Scientist: The target is a helix-turn-helix domain-containing protein from Actinomycetes: MKAESRRAALTREELLALPAVIDLQTAARAFGMGRTKAYDLARAGEFPCRVLRINNIYHVPTAELLRVLGVSEDSTDPVDDGPER

The starting nanobody, numbered sequentially along its chain, is: QVQLVQSGGGLVQAGGSLRLSCAASVRDADIFNMGWYRQAPGKQRELVADIGSVIGPDYADSGKGRFTISRDNAKNTVYLQMNRLKPEDTAVYYCHARYTYKGAYEAWGQGTQVTVSS

Computed backbone of the complex, before any changes:
Amino acid sequence: MKAESRRAALTREELLALPAVIDLQTAARAFGMGRTKAYDLARAGEFPCRVLRINNIYHVPTAELLRVLGVSEDSTDPVDDGPER
Amino acid sequence: QVQLVQSGGGLVQAGGSLRLSCAASVRDADIFNMGWYRQAPGKQRELVADIGSVIGPDYADSGKGRFTISRDNAKNTVYLQMNRLKPEDTAVYYCHARYTYKGAYEAWGQGTQVTVSS
């Protein structure tokens, strides 16, 4: 049961050490999202950050993940925003 | 999708404690980060502390060791316990949340004044 979907203990340091591109499941853990929901949202183009599909595998640029999570090496207020909703 | 309602705050003497609360009213959204920012007169709004649904808490240096953030995921509520308050902590404190709903979005609370008298 503990296998995969909720391996949730990503620390801030671990996020900053991720490779430049990561798999969808790793990105989904950062949002507290299970595997099925992450895949469904990615297929619908509704995952919370940008997703790339390469060789039928979803990838997430780490910089996009960090930006959406509000985790920045800069540590300055990342007021950057997507839409103003 | 997400509305934040703050409570707590007020006037306290230096050395005292306050606990801020922020409850999220959520419809069809999942909050993945909540936290507190503050803005003192004439200064820029700055992060105080935040906590993720799965990522542990992080604190700005100004409150580290004195402030504790915690989150009740079942109630979508975040708390900031502030101990050993100093006059320099006087500011308007804002709750903040980041959430997913077909994309990623942010919400802000209305703000609450914290005043620490010497």
């Amino acid at each position: 049961m503990k296998a995969e979907s909720r391996r949730a203990a990503l620390t801030r340091e671990e996020l900053l050490a991720l490779p430049a591109v990561i798999d969808l499941q790793t990105a989904a853990r950062a949002f507290g999202m299970g595997r099925t929901k992450a895949y469904d949202l990615a297929r619908a183009g509704e995952f919370p950050c940008r997703v790339l599909r390469i060789n039928n595998i979803y990838h997430v640029p780490t910089a996009e993940l960090l930006r959406v999570l509000g985790v920045s090496e800069d540590s300055t207020d990342p007021v950057d925003d997507g839409p103003e909703r | 999708q997400v509305q934040l309602v703050q409570s707590g705050g007020g006037l306290v003497q230096a050395g005292g404690s306050l606990r801020l609360s922020c409850a999220a009213s959520v419809r069809d959204a999942d909050i993945f980060n909540m936290g507190w920012y503050r803005q003192a007169p004439g200064k820029q709004r700055e992060l105080v502390a935040d906590i993720g649904s799965v990522i542990g808490p992080d604190y700005a240096d100004s409150g580290k060791g004195r402030f504790t953030i915690s989150r009740d995921n079942a109630k979508n509520t975040v708390y900031l316990q502030m101990n050993r308050l100093k006059p320099e902590d006087t500011a308007v404190y804002y709750c903040h949340a980041r959430y997913t709903y077909k994309g990623a979005y942010e919400a802000w609370g209305q703000g609450t004044q914290v005043t620490v008298s010497s």

Colleague: All structures and binding outcomes here are computed predictions, not measurements.

Scientist: Do the binder substitutions T100L and A104L together tend to improve or spoil binding?

Colleague: They are predicted to spoil it. In the binder's CDR3 loop, Thr100 rests against the target's Phe31 and Pro48, and Ala104 also touches Pro48. With two leucines, no reliable pose emerges. They may crowd that patch, though either could be responsible.

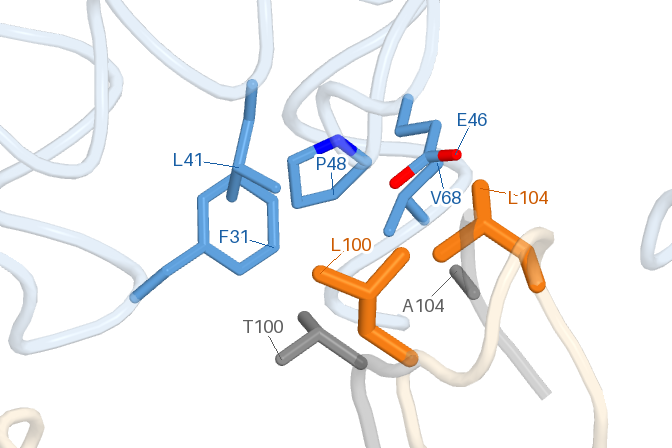
T100L and A104L near target Phe31 and Pro48, with old side chains in gray, new ones in orange and target residues in blue. The close-ups each come from a single predicted structure, whose polar contacts are dashed; a bond that most other predictions lack is treated as absent in the text.

Scientist: If T100I were adopted alone, would it be worth keeping?

Colleague: Not especially; predicted binding barely changes. Isoleucine branches close to the backbone, as threonine does, and meets the same target residues, Phe31 and Pro48. The hydroxyl seems dispensable, but the starting design stays.

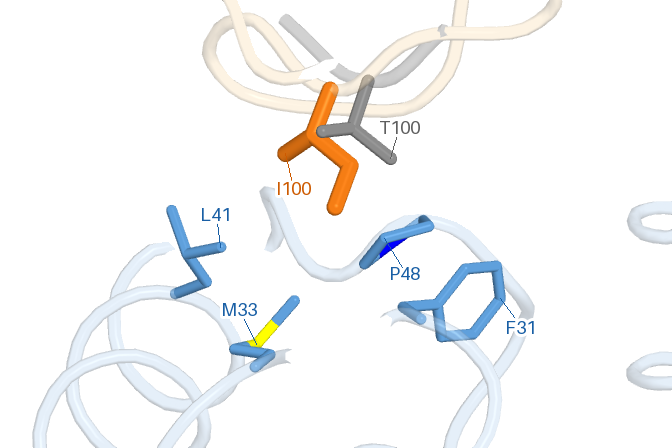
T100I with target Phe31, Met33, Leu41 and Pro48.

Scientist: What's the likely effect of D58Y with E106S?

Colleague: Likely a predicted gain in binding, so both carry forward. In CDR2, Asp58 forms a salt bridge with Arg12 on a target helix. Tyrosine gives that up but still lies against the arginine, a favorable partner for aromatic rings. In CDR3, Glu106 has no lasting contact, while serine grazes the target's Asp80 and Asp81. Removing a negative charge there might help too, so this step cannot divide the credit.

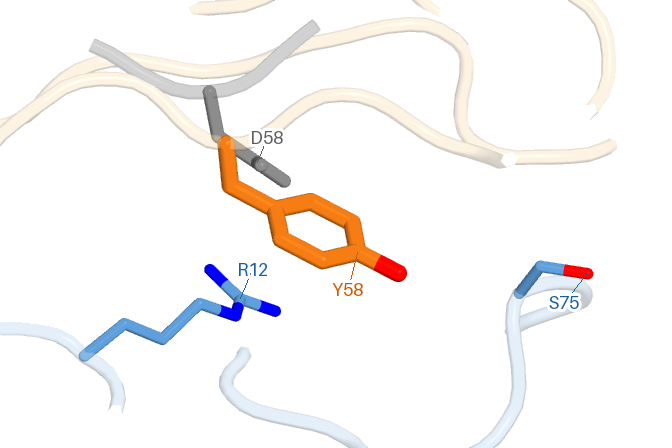
D58Y with target Arg12 and Ser75.

Scientist: Would T100W with K102A improve or spoil binding?

Colleague: The prediction is far worse than for the best design so far. Binder Thr100 sits on target Pro48, and Lys102 lies against target Glu46. The variant has no dependable pose. Tryptophan may be too large, or the lysine's long, positive side chain may be missed.

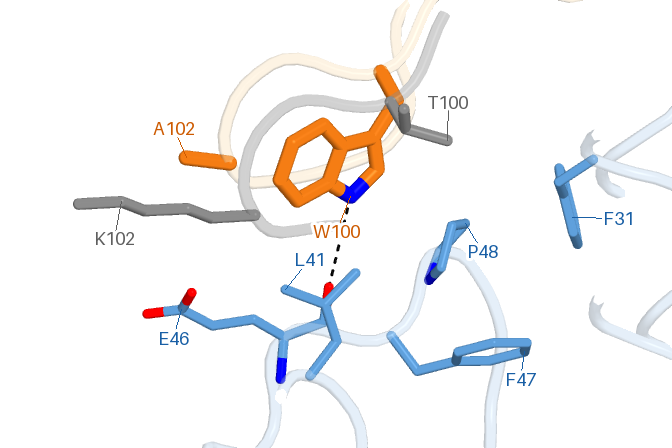
T100W and K102A with target Phe31, Glu46 and Pro48.

Scientist: Would T100G with G103Y be worth keeping?

Colleague: No, predicted binding declines sharply, and the binder's placement becomes uncertain. Glycine at 100 removes the side chain that touches target Pro48. Binder Gly103 makes a backbone hydrogen bond with target Glu46, and tyrosine may not allow that close approach.

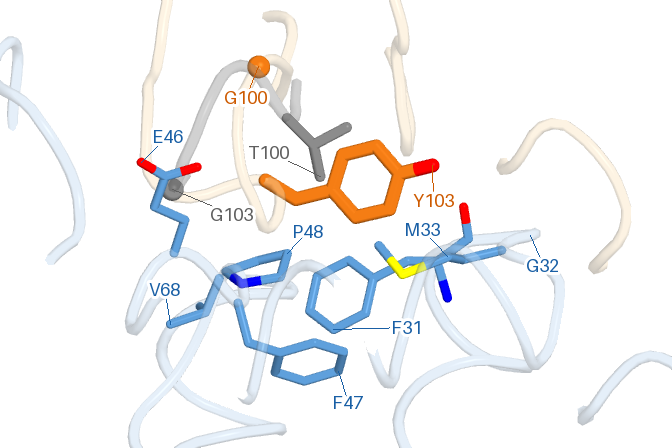
G103Y and T100G laid onto the earlier design's pose, with target Phe31, Glu46 and Pro48.

Scientist: What should I expect from D50W with G103N?

Colleague: A large predicted loss, again without a reliable pose. Asp50 in CDR2 only brushes the target's Arg12 and Gly70, and tryptophan adds considerable bulk there. Asparagine might disturb the backbone bond from binder position 103 to target Glu46. Neither explanation is isolated.

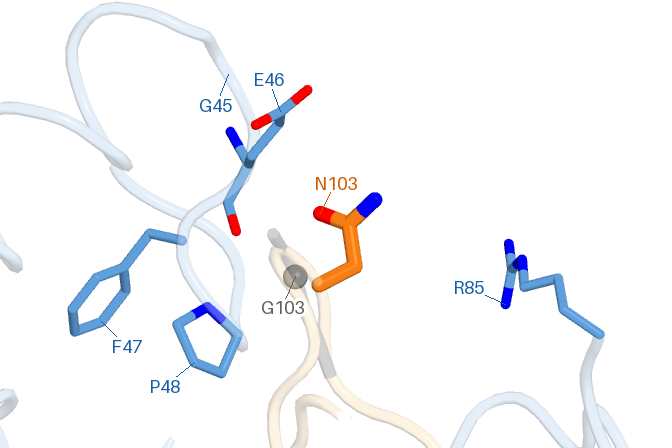
G103N with target Gly45, Glu46, Phe47 and Pro48.

Scientist: Does K102N with A104F help or hurt?

Colleague: It is predicted to hurt badly. Binder Lys102 contacts target Glu46, while Ala104 touches target Pro48 and makes a backbone hydrogen bond with target Glu84. No convincing pose remains. Losing the charge or forcing a ring into alanine's space could each explain that.

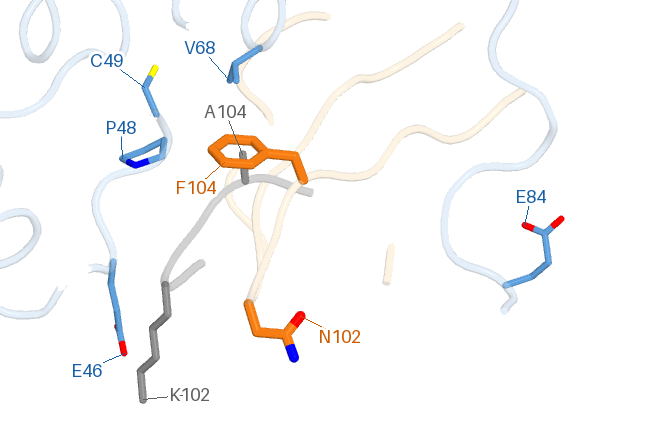
A104F and K102N with target Glu46, Pro48 and Glu84.

Scientist: If I55H and Y58L were adopted, would they be worth keeping?

Colleague: No, computed binding falls steeply, with no trustworthy pose. Ile55 in CDR2 nestles against the target's helical Leu15 and Leu69, a greasy surface that probably suits polar histidine poorly. Leucine at 58 also removes the aromatic ring from target Arg12.

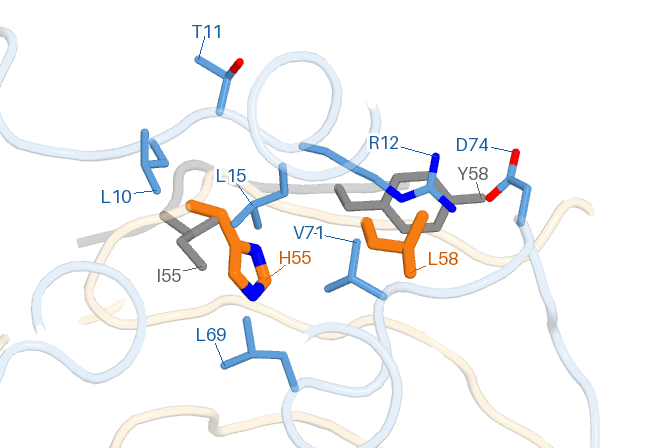
I55H and Y58L with target Arg12, Leu15 and Leu69.

Scientist: What's the likely effect of A104P?

Colleague: Likely a loss in modelled binding. Proline keeps the contact with target Pro48 and adds target Val68, but the backbone bond to target Glu84 disappears. Proline has no amide hydrogen and restricts the backbone, so this loop may prefer a small, less rigid residue.

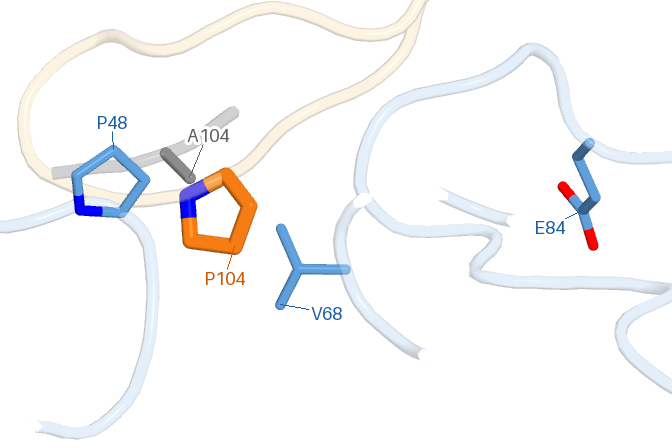
A104P with target Pro48, Val68 and Glu84.

Scientist: Does R98G tend to improve binding or spoil it?

Colleague: It is predicted to spoil it. Arg98 in CDR3 leans on target Leu69, and glycine makes no lasting contact. Arginine's long hydrocarbon stem probably helps cover that leucine, and glycine may also loosen the loop.

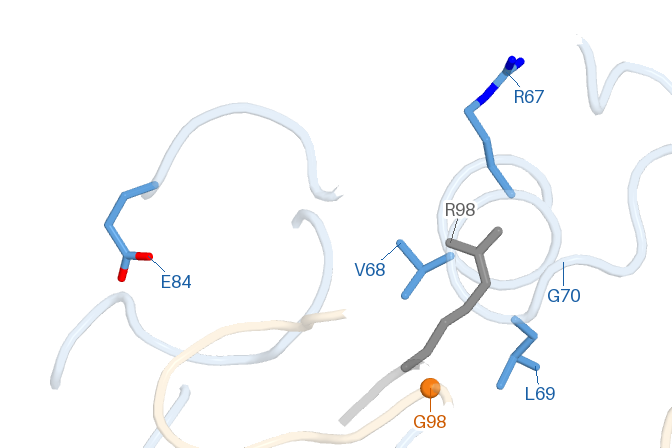
R98G with target Arg67, Val68, Leu69 and Gly70.

Scientist: Would T100I be worth keeping together with Y105N?

Colleague: Yes, predicted binding improves, making this the best design so far. Ile100 reaches the target's Phe31 and Pro48, where threonine in this background touches only Pro48. Binder Tyr105 contacts target Pro83, whereas asparagine has no steady partner. T100I alone was neutral in the starting design, which hints at Y105N or the combination, but the contacts don't show why losing the tyrosine would help.

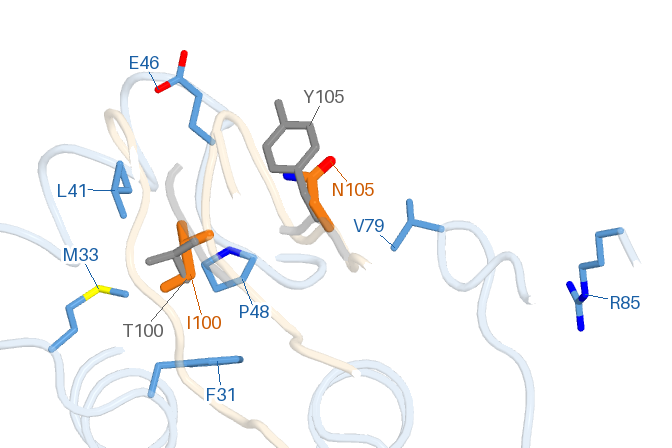
T100I and Y105N with target Phe31, Pro48 and Val79.

Scientist: What is G56H with A104L likely to do?

Colleague: Cause a large drop in predicted binding. Gly56 in CDR2 only skims target Leu10, while histidine touches the target's Ala9, Leu10 and Thr11 and forms a backbone bond with Leu10. Leu104 adds target Val68 to its Pro48 contact, and binder Arg98 gains a hydrogen bond to Val68's backbone. The pose shifts, however, so the added contacts may come at the expense of the overall fit.

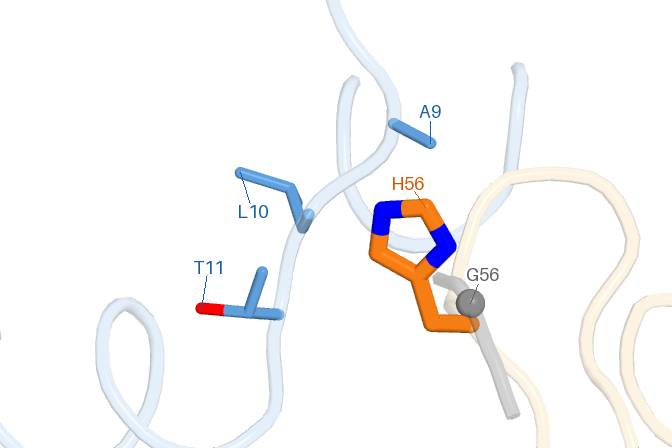
G56H with target Ala9, Leu10 and Thr11.

Scientist: Would I100L with G103D improve or spoil binding?

Colleague: It is expected to spoil it severely, leaving no credible pose. Leucine changes the shape that meets the target's Phe31 and Pro48. Aspartate puts a negative charge where binder Gly103 bonds to the acidic target Glu46. Tyrosine and asparagine at 103 also accompany large losses, suggesting that glycine matters, though each comes with a second substitution.

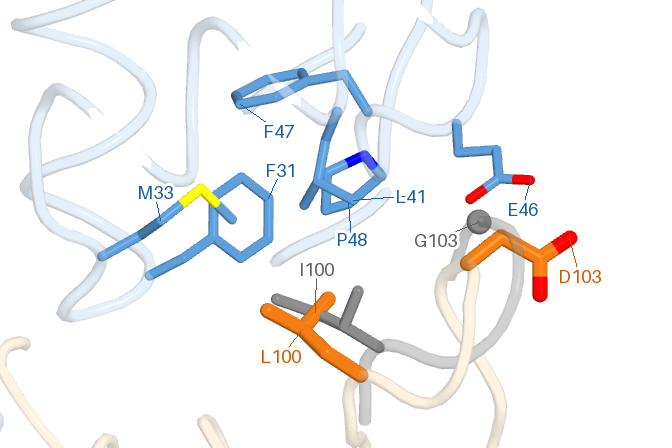
I100L and G103D with target Phe31, Glu46 and Pro48.

Scientist: If N33M were adopted, would it be worth keeping?

Colleague: Yes, modelled binding improves, and it carries forward. Asn33 in CDR1 has no steady target contact. Methionine just reaches target Leu69, and binder Arg98 regains its contact with that leucine. A flexible, nonpolar side chain may help organize this patch, although its direct contact is slight.

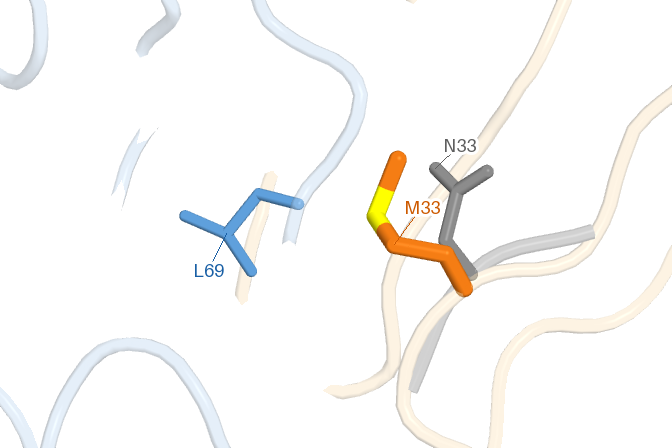
N33M with target Leu69.

Scientist: What's the likely effect of G56P with A104T?

Colleague: Likely a large loss in predicted binding. Binder Gly56 now has a backbone hydrogen bond with target Leu10. Proline loses it and touches the target's Ala9 and Thr11 instead, and binder Val54 loses its own bond to Leu10. Thr104 trades alanine's packing on target Pro48 for a hydrogen bond to its backbone and a contact with target Val68. The broken CDR2 bonds are a plausible cause, but threonine may contribute.

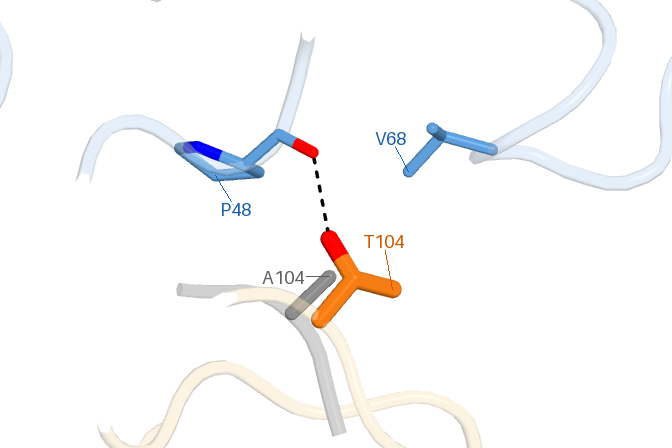
A104T with target Pro48 and Val68.

Scientist: Does S106E tend to improve or spoil binding?

Colleague: It seems to do neither in the predictions, so serine stays. Binder Ser106 grazes target Asp80, while glutamate has no steady contact and the pose shifts. This neutral reversal hints that D58Y supplied the earlier gain, although the background has changed since then.

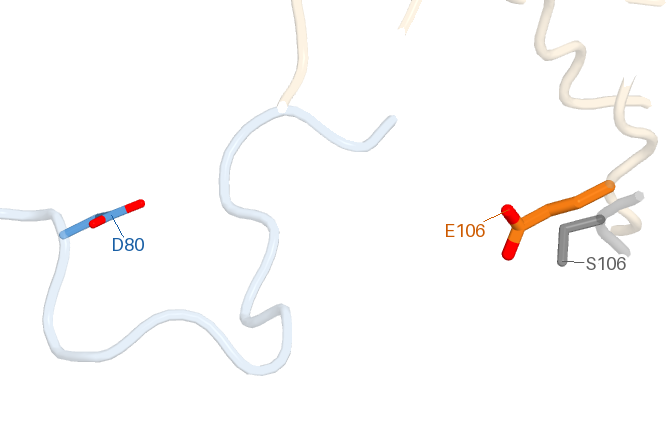
S106E with target Asp80.

Scientist: Which design is best overall?

Colleague: The one carrying N33M, D58Y, T100I, Y105N and E106S. Its predicted binding is far better than the start's, with moderate confidence in the interface.

Its sequence is: QVQLVQSGGGLVQAGGSLRLSCAASVRDADIFMMGWYRQAPGKQRELVADIGSVIGPYYADSGKGRFTISRDNAKNTVYLQMNRLKPEDTAVYYCHARYIYKGANSAWGQGTQVTVSS

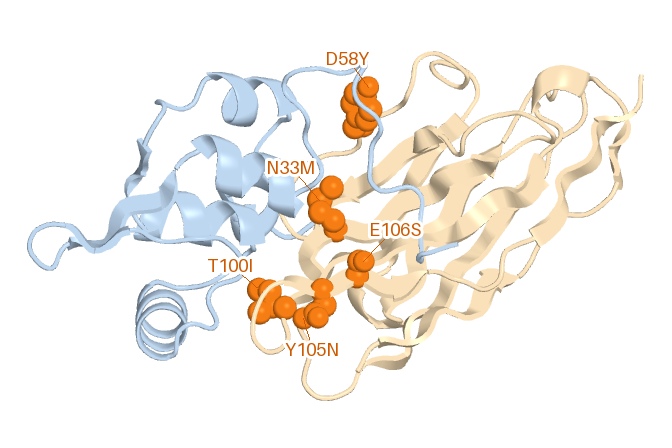
The final complex, with the target in pale blue, the binder in pale orange and side chains that differ from the start as orange spheres.

Scientist: What does this target want from a binder?

Colleague: The predictions favor nonpolar cover for the target's Leu15, Phe31, Pro48, Val68 and Leu69. The binder supplies it through Phe32, Ile55, Arg98's stem and Ile100, with Met33 at the edge. Threonine also serves at 100. Binder Tyr58 offers a ring to target Arg12, and binder Lys102 lies against target Glu46. Binder Asp30 forms a salt bridge with target Lys37, while framework Tyr37 and Trp108 touch the target's Val79 and Asp80, though none of those three is varied here.

The predictions also favor small residues where the backbones meet: binder Gly56, alongside Val54, at target Leu10, Gly103 at target Glu46, and Ala104 over target Pro48. They argue against bulk or proline at binder positions 56 and 104, replacing Gly103, or stripping Arg98's side chain. Only the warnings about Pro104 and Arg98 rest on single substitutions; the others are inferred from pairs.